# Reading an antibody interface with a DUF2383 protein, swap by swap

The target, a DUF2383 domain-containing protein from Chitinophaga: MQQGKTAAVLEDLIKINNDRIEGYEKAMKQAEDEDLKMLFGRMLEESRQYTEELNRLPGSQSDDGEKDTTMAGKIYRTWMDVKVSFGGADRHSILASCEFGEDAAQKSYRQALEQDLPEDVRTVVARQQAALKASHDKIRHLRDIEAVNK

The starting antibody Fv: VH: EVQLVESGGGLVQPGGSLRLSCAASGFTFSSSWMNWVRQAPGKGLEWVGEILNSAGSYTTHYAESVKGRFTISRDDSKNSLYLQMNSLKTEDTAVYYCARVKLSLLLILFPVIPFDPWGQGTTVTVSS VL: DIVMTQTPLSLSVTPGQPASISCKSSQSLLGYKGKNYLNWVLQKPGQSPQRLIYEASKRDSGVPDRFSGSGSGTDFTLKISRVEAEDVGVYYCMQNKKLPTFGQGTKLEIK

Predicted structure:
């Protein structure tokens, strides 16, 4: 029982990190600013690393051939709802789209930590959440600066 | 010592193709962004394009004057940068340089160190 | 694109005298955390370009202290306090706040 729920939670977190990678790849293609290209590269590497860490955790694969799909299906929307491709090429629009997607990642991690996870799994997920929070705050700060400078 | 050595330049007719190479040594190539810059005879420097490293998903950007005709690629296992030039025009005649952008491994607050070093250049002549 | 405008385009200087080169950008080069994304590059006769100054005022390793950069935002200056024969060449300003662009170049010659 607990293993099926843990596998479903980890699968959702891997999915949100892969969606985050895709979102920042789109943002990188649009970005001409050197500081944004540098920042977005760090965001991509962050999620690549988290995907690897999550794949190594106990319960990341279902050994029983069954998952708790109810938890996976109800957690929330994916990063792919981010409006990066509609925000245009200007600095503020790119950052606003990224901040919206960062909100989705934060929500995913909060919901995962509300589940009854094994302690070693919970420790990794909580560390990833804290790091992603710092990344989210950096994107929000840059967006807010651009709003003032408009 | 940090070195960049371009090769592959030559004479080509308008509409033709040519592939340039840039061999890197003395630094961790895979941790750097790479650029092509050109200089037409008697003229100033013109940026051609860039390619990011694997952390940046090898994303490329191009100057408008070459977009759609030039393709930048890299092979990190060979420490090599490439410029594929198609549909060449006489205005593409130039010395082509590769240049490194060294990334700070620290916080984003540290400067990106652009265009250090430059290669020696390779000459491309597009003429009938 | 950010347009970079250099003045003068040519200088002829007596050895030992100062030289000054202006660079103006069409947009502010002041970036996040107050960094200026302005660089100075020298191309000596028959040689590849080499960077002298980054972040508007920071000298590269091995660059003599007679070279100094200043300015912020859209207006930048390169000064050579005492020009020497080895300083001849073409000086370019270049911005890397966005996709890079170069000034037209300033040719420095010894009188």
């Amino acid at each position: 029982m607990q293993q099926g729920k843990t596998a479903a939670v980890l699968e959702d977190l891997i999915k949100i990190n892969n969606d985050r990678i895709e979102g920042y790849e789109k943002a990188m293609k649009q970005a001409e600013d050197e500081d944004l290209k540098m920042l977005f590269g760090r965001m991509l590497e962050e999620s690549r690393q988290y995907t690897e860490e999550l794949n190594r955790l106990p319960g990341s694969q279902s050994d029983d051939g069954e998952k708790d799909t109810t938890m996976a299906g109800k957690i929330y929307r994916t990063w792919m709802d981010v409006k990066v491709s509609f925000g245009g090429a200007d600095r503020h629009s790119i950052l606003a789209s990224c901040e919206f997607g960062e909100d989705a990642a934060q929500k995913s991690y909060r919901q995962a930590l509300e589940q009854d996870l094994p302690e070693d799994v919970r420790t990794v997920v909580a560390r990833q959440q804290a790091a992603l929070k710092a990344s989210h705050d950096k994107i929000r700060h840059l967006r807010d600066i651009e709003a003032v400078n408009k | 010592e940090v070195q960049l050595v371009e090769s592959g330049g030559g004479l080509v007719q308008p509409g033709g193709s040519l592939r340039l190479s840039c061999a890197a040594s003395g630094f961790t190539f895979s941790s750097s962004w790479m650029n092509w810059v050109r200089q037409a005879p008697g003229k100033g420097l013109e940026w051609v394009g860039e390619i990011l490293n694997s952390a940046g998903s090898y994303t490329t950007h191009y100057a408008e004057s070459v977009k759609g005709r030039f393709t930048i690629s890299r092979d990190d296992s060979k420490n090599s940068l490439y410029l594929q030039m198609n549909s060449l025009k006489t205005e593409d005649t130039a010395v082509y340089y590769c240049a490194r952008v060294k990334l700070s491994l620290l916080l984003i607050l540290f400067p990106v160190i652009p265009f250090d070093p430059w290669g020696q250049g390779t000459t491309v002549t597009v003429s009938s | 694109d950010i347009v970079m405008t250099q003045t003068p385009l040519s200088l002829s200087v007596t050895p030992g005298q100062p030289a000054s080169i202006s660079c103006k950008s069409s947009q502010s080069l002041l970036g996040y955390k107050g960094k200026n994304y302005l660089n100075w590059v020298l191309q000596k006769p028959g040689q590849s370009p080499q960077r002298l100054i980054y972040e508007a005022s920071k000298r590269d390793s091995g660059v003599p202290d007679r070279f100094s950069g200043s300015g912020s935002g859209t207006d930048f200056t390169l000064k050579i306090s005492r020009v020497e024969a080895e300083d001849v060449g073409v000086y370019y300003c270049m911005q890397n706040k966005k996709l890079p662009t170069f000034g037209q170049g300033t040719k420095l010659e010894i009188k």

Numbering is sequential along each chain. Antibody residues carry VH or VL, and all others belong to the target. Every structure and binding effect here is computed, not measured.

The site spans two helices and their connecting loop. VH CDR2 meets Glu25, Met28, Lys29 and Arg48, and VH Glu50 forms a salt bridge with Lys37. VH Trp33 and VH Leu103 cover Met38, while VL CDR3 follows the acidic run of Glu32, Asp33 and Glu34. The starting Fv is the first running best.

## The CDR3 loops

Step 1 combines VH L105Q and VH L107V, and predicted affinity falls. VH position 105 has no lasting contact either way, and VH position 107 only grazes Arg42. The salt bridge from VL Lys98 to Asp33 disappears, though the local contacts do not show why.

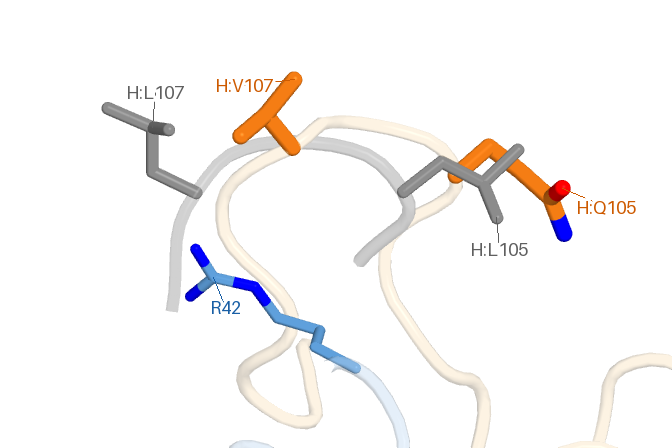
VH L107V and VH L105Q near Arg42, with old side chains gray, new ones orange and target residues blue. Dashes in these pictures mark polar contacts in a single prediction; the text follows the consensus of the predictions, so the two can differ.

Step 2, with VH S31D, VH I108P and VL L99I, is strongly disfavored by the calculation. Of the original residues, only VL Leu99 is firmly engaged, resting against Glu32 and sharing a backbone hydrogen bond with it. The variant cannot be placed reliably, and no single swap can be blamed.

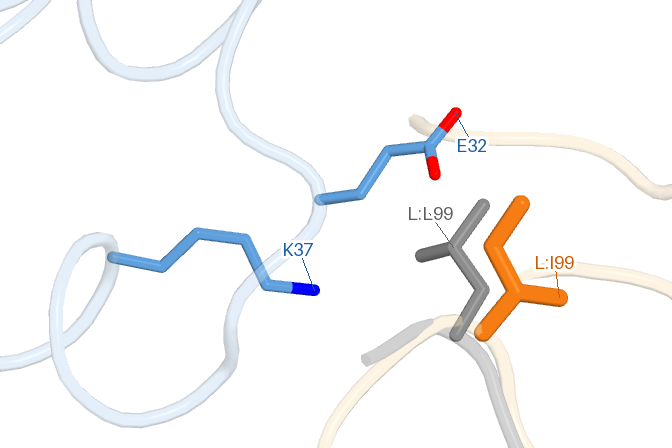
VL L99I beside Glu32 and Lys37.

Step 3 makes VL N96Y alone, and predicted affinity falls sharply. VL Asn96 hydrogen-bonds to Glu34, whereas the tyrosine variant has no dependable binding geometry. A large ring probably cannot fit where the small amide meets the carboxylate.

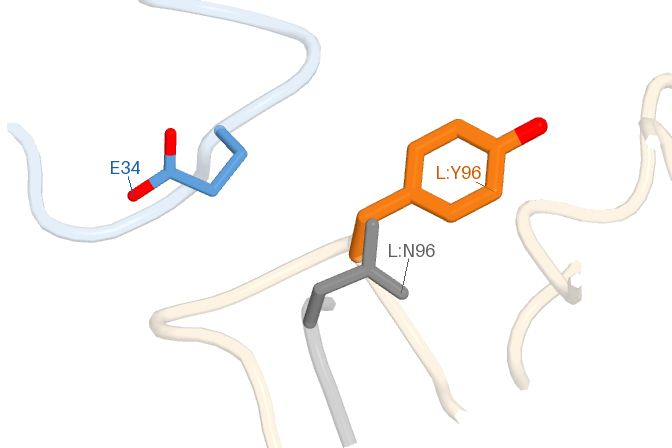
VL N96Y beside Glu34.

## VH CDR2 and the edges of the site

In step 4, VH G56L and VL Y32F bring a steep fall in predicted affinity. VH Gly56 sits just within reach of Met28 and Leu44, while VL Tyr32 leans on His141, Leu142 and Ile145. Crowding at the glycine or loss of the hydroxyl could matter, but the new complex is too uncertain to tell.

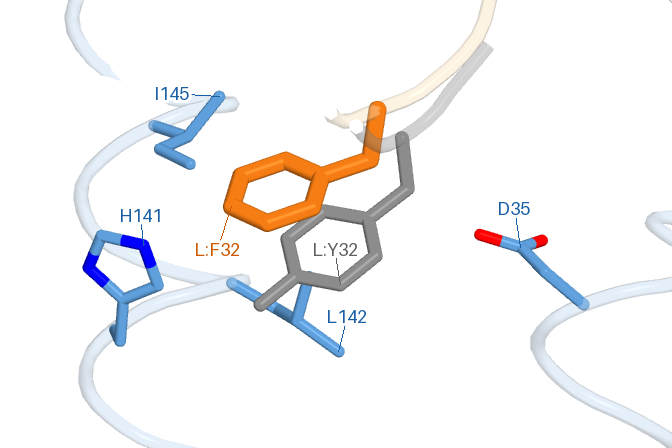
VL Y32F, overlaid on the earlier pose, with Asp35, His141, Leu142 and Ile145.

Step 5 pairs VH T59I with VH I108V, and the calculation disfavors it. VH Ile59 adds Glu25 to the threonine's contacts with Met28 and Lys29, and VH Val108 settles against Met38 and Arg42, where isoleucine only brushes Met38. Meanwhile VH Leu52 leaves Lys37. Extra packing is evidently no guarantee of a better prediction.

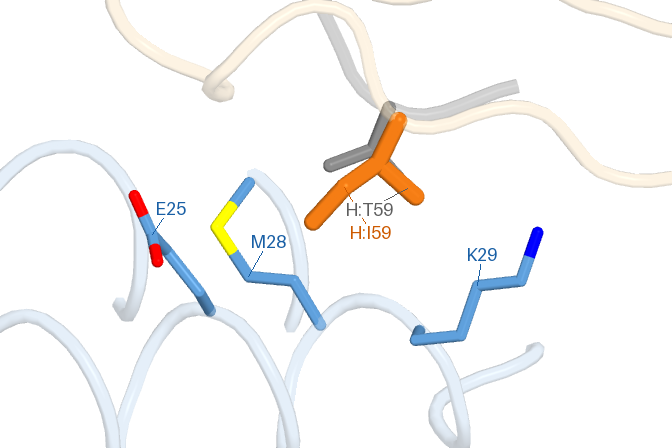
VH T59I with Glu25, Met28 and Lys29.

## Along VH CDR3

Step 6 isolates VH I108P, and predicted affinity falls. A faint contact with Met38 gives way to equally faint ones with Arg42 and Lys138, and proline may constrain the loop awkwardly. The loss is smaller than in step 2, suggesting that the other swaps contribute there.

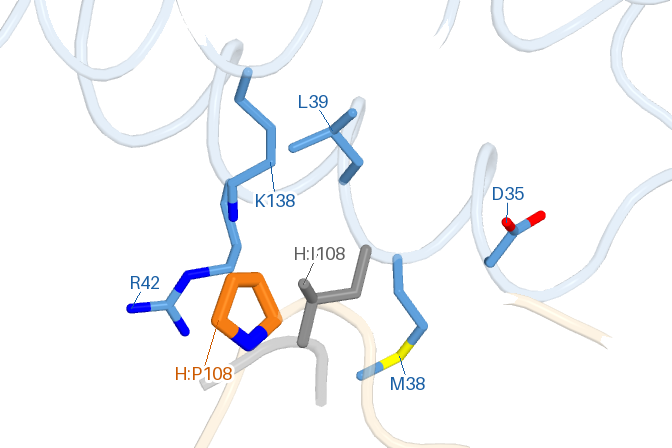
VH I108P among Asp35, Met38, Leu39, Arg42 and Lys138.

VH L106E, in step 7, is disfavored by the calculation. The leucine skims Arg42, but the glutamate finds no lasting partner. An opposite charge in the neighborhood does not ensure a salt bridge.

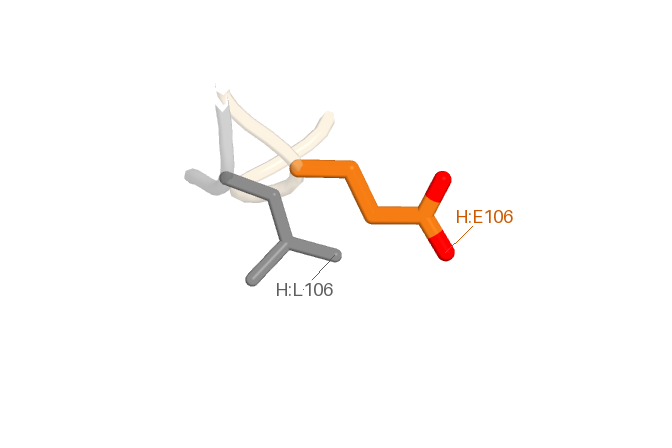
VH L106E, with no target residue close enough to draw.

With VH V112H and VL L99K in step 8, predicted affinity falls a long way. The old side chains lie against Glu34 and Glu32, respectively, and the variant has no trustworthy placement. Histidine and lysine might seem suited to acidic neighbors, but either could be the wrong shape here.

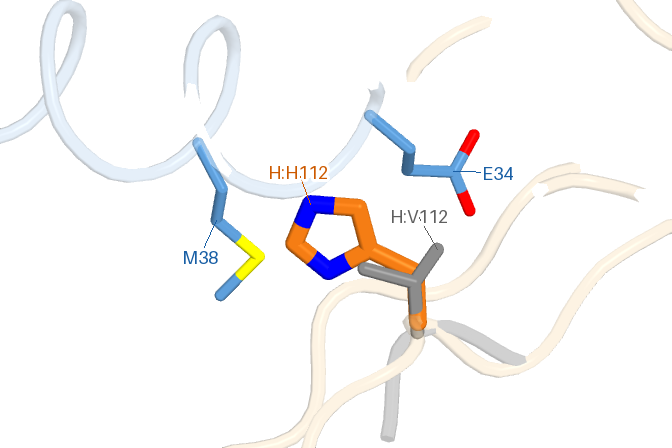
VH V112H, overlaid on the earlier pose, with Glu34 and Met38.

## From Glu32 to Arg48

Step 9 brings VH L52I, VH S104Y and VL L99H, a set the calculation disfavors. VH Ile52 loses the leucine's packing against Met28 and Lys37, and VH Tyr104 loses the serine's glancing contacts. VL His99 hardly reaches Glu32 and lacks the backbone hydrogen bond. A new salt bridge from VL Lys98 to Glu32 apparently cannot compensate.

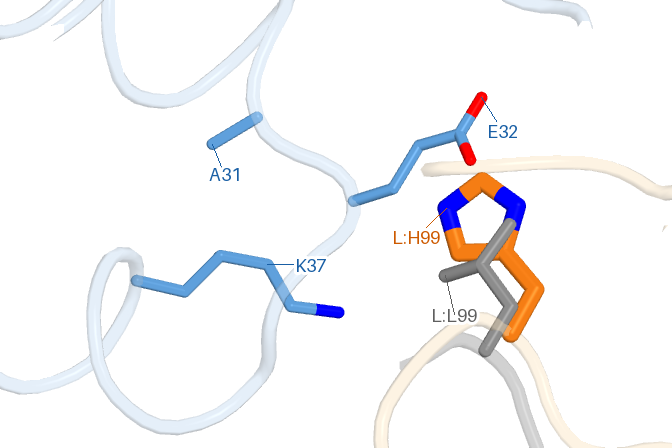
VL L99H with Ala31, Glu32 and Lys37.

Step 10 brings VH A55Q and VL L99N, and predicted affinity rises. VH Gln55 packs against Gly41 instead of Glu45, keeping the backbone hydrogen bond to Arg48. In this model VL Asn99 trades the leucine's Glu32 contacts for a hydrogen bond to Lys37, which now rests against VH His61 rather than VH Leu52.

Gly41 plausibly leaves room for a longer side chain, and an amide oxygen suits lysine's charged tip, so either swap could be responsible. Both enter the running best.

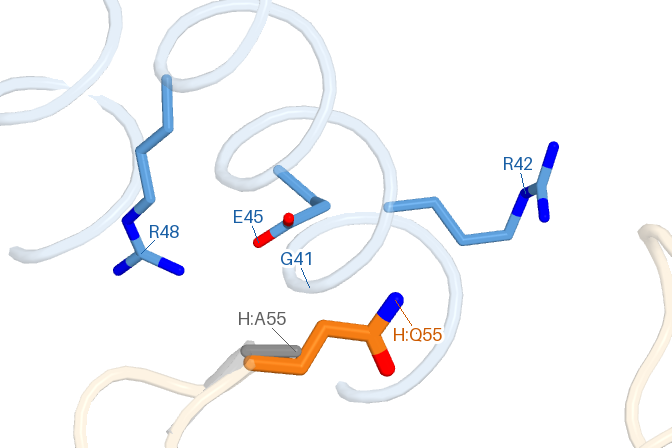
VH A55Q with Gly41, Arg42, Glu45 and Arg48.

Step 11 tries VH V101I, VH I108F and VH P111S, and predicted affinity falls. VH position 101 still only grazes Glu34, VH Phe108 gains a marginal touch on Arg42, and VH position 111 stays unengaged. These contacts leave the loss unexplained.

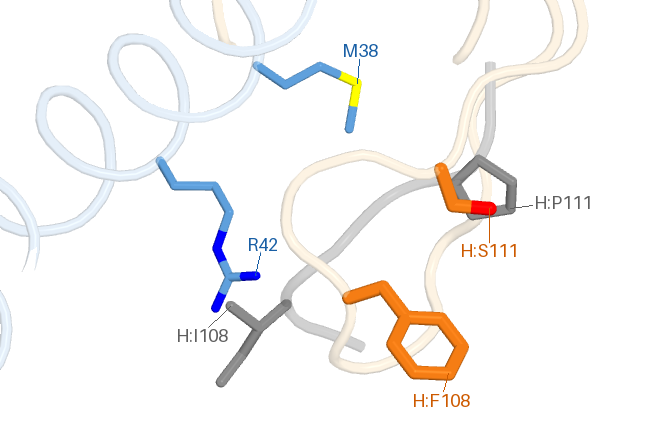
VH I108F and VH P111S near Met38 and Arg42.

## VL CDR1 and the polar contacts

Step 12, VL Y32H, is favored by the calculation. Both rings lie against Leu142, so the contacts offer no clear reason, though a smaller, more polar ring may suit this edge. The histidine joins the running best.

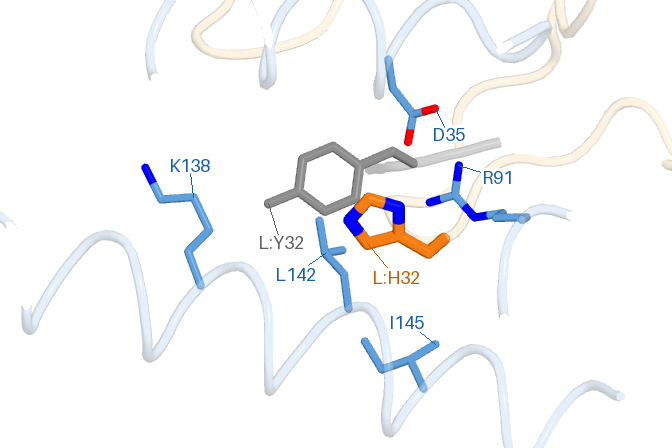
VL Y32H with Asp35, Arg91, Lys138, Leu142 and Ile145.

Step 13 pairs VH S57T with VL N96R, and predicted affinity falls sharply. VH Ser57 hydrogen-bonds to both Glu25 and Arg48, and VL Asn96 to Glu34. No reliable complex emerges for the variant. Extra bulk may disrupt either arrangement, echoing step 3 in the asparagine's case.

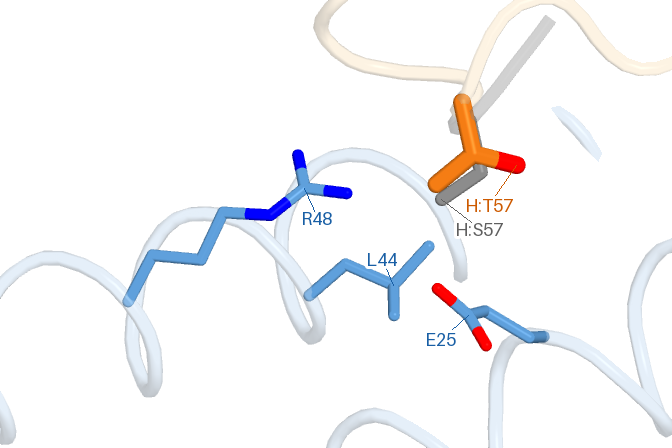
VH S57T with Glu25, Leu44 and Arg48.

VL K33F, in step 14, is strongly disfavored by the calculation. The lysine has no regular partner, and the phenylalanine merely brushes Asp35. New contacts appear elsewhere with Leu39, Glu45 and Glu146, but packing is lost between VH Glu50 and Lys37 and between VL Asn99 and Glu32, a contact the running best has regained. Removing a positive charge near the acidic patch may unsettle the interface.

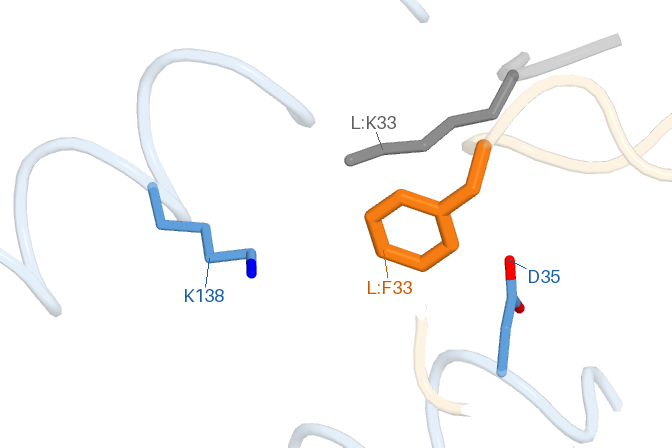
VL K33F near Asp35 and Lys138.

Step 15 combines VH S54K, VL Y37K and VL K97R, and predicted affinity rises. Where VL Tyr37 scarcely meets Asp35, VL Lys37 forms a salt bridge with Glu34. VH Lys54 and VL Arg97 preserve backbone hydrogen bonds to Arg48 and Glu34, respectively. Elsewhere, VL His32 settles against Asp35 and VH His61 loses its bond to the Lys29 backbone.

The salt bridge is an appealing explanation, but it is never tested alone. All three swaps pass into the running best.

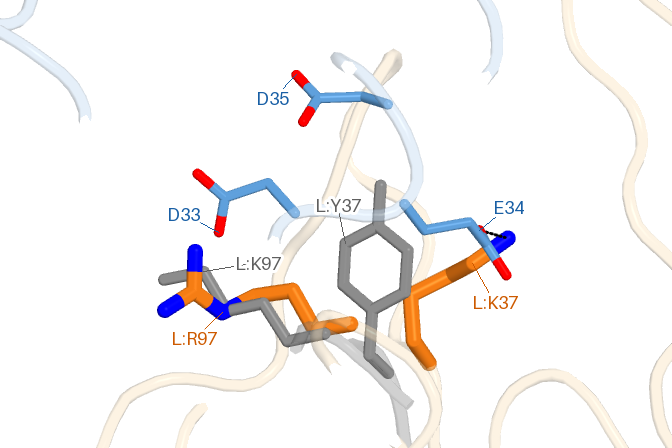
VL K97R and VL Y37K with Asp33, Glu34 and Asp35.

## Around Lys37, Met38 and Arg48

In step 16, VH P111L and VL N99S leave predicted affinity about level. VH Leu111 gives up the proline's slight touch on Met38. VL Ser99 keeps the backbone bond to Glu32 but loses the packing there and the bond to Lys37. New hydrogen bonds from VH Thr60 and VH His61 to Lys29 may offset this. The running best is unchanged.

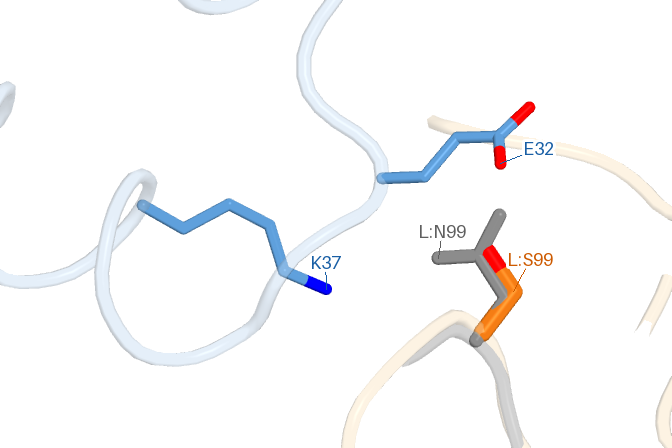
VL N99S with Glu32 and Lys37.

Step 17 makes VH K54V, VH S57T and VH V112K, which the calculation heavily disfavors. The first two positions hydrogen-bond to Arg48, and VH Val112 sits against Glu34 and Met38. The variant's placement is too doubtful to interpret. Steps 8 and 13 cast suspicion on VH positions 112 and 57, though neither is ever changed alone.

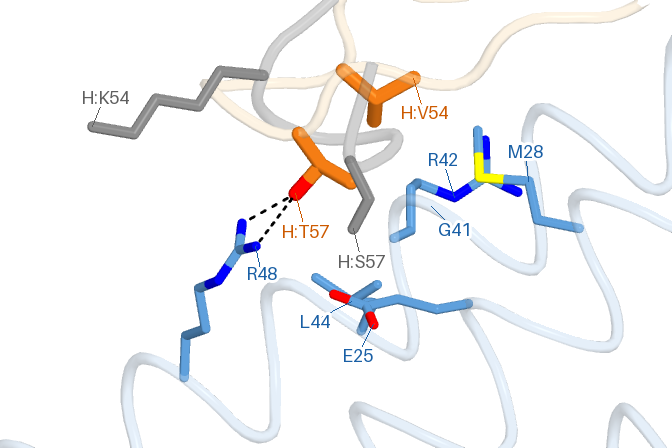
VH S57T and VH K54V with Glu25, Met28, Gly41, Arg42, Leu44 and Arg48.

## The whole interface

The overall best is the design from step 15: VH: EVQLVESGGGLVQPGGSLRLSCAASGFTFSSSWMNWVRQAPGKGLEWVGEILNKQGSYTTHYAESVKGRFTISRDDSKNSLYLQMNSLKTEDTAVYYCARVKLSLLLILFPVIPFDPWGQGTTVTVSS VL: DIVMTQTPLSLSVTPGQPASISCKSSQSLLGHKGKNKLNWVLQKPGQSPQRLIYEASKRDSGVPDRFSGSGSGTDFTLKISRVEAEDVGVYYCMQNRKNPTFGQGTKLEIK

It carries VH S54K and VH A55Q, plus VL Y32H, VL Y37K, VL K97R and VL L99N. Its predicted affinity is far above the starting design's, and its interface is modelled with confidence.

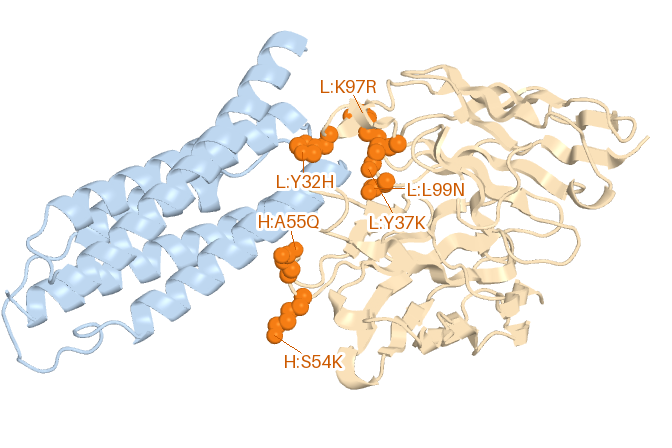
The final complex, with the target pale blue, the binder pale orange and side chains that differ from the start as orange spheres.

The predictions favor polar and positive partners for the target's acidic run. Glu34 is central, taking a hydrogen bond from the compact amide of VL Asn96, a salt bridge from VL Lys37 and a backbone bond from VL Arg97. Nearby, they prefer histidine to tyrosine at VL position 32 and lysine to phenylalanine at VL position 33. Small polar residues appear to suit VL position 99.

On the helices, the favored design keeps hydrophobic VH Trp33, VH Leu103 and VH Val112 over Met38, VH Leu52 and VH Thr59 on Met28, and acidic VH Glu50 opposite target Lys37. Small VH Ser57 bridges Glu25 and Arg48, while VH Gln55 reaches Gly41.

The predictions argue against bulk at VL position 96 and, less certainly, at VH positions 56, 57 and 112. They also give no support to remodelling the loosely engaged tip of VH CDR3, where no tested variant comes out ahead.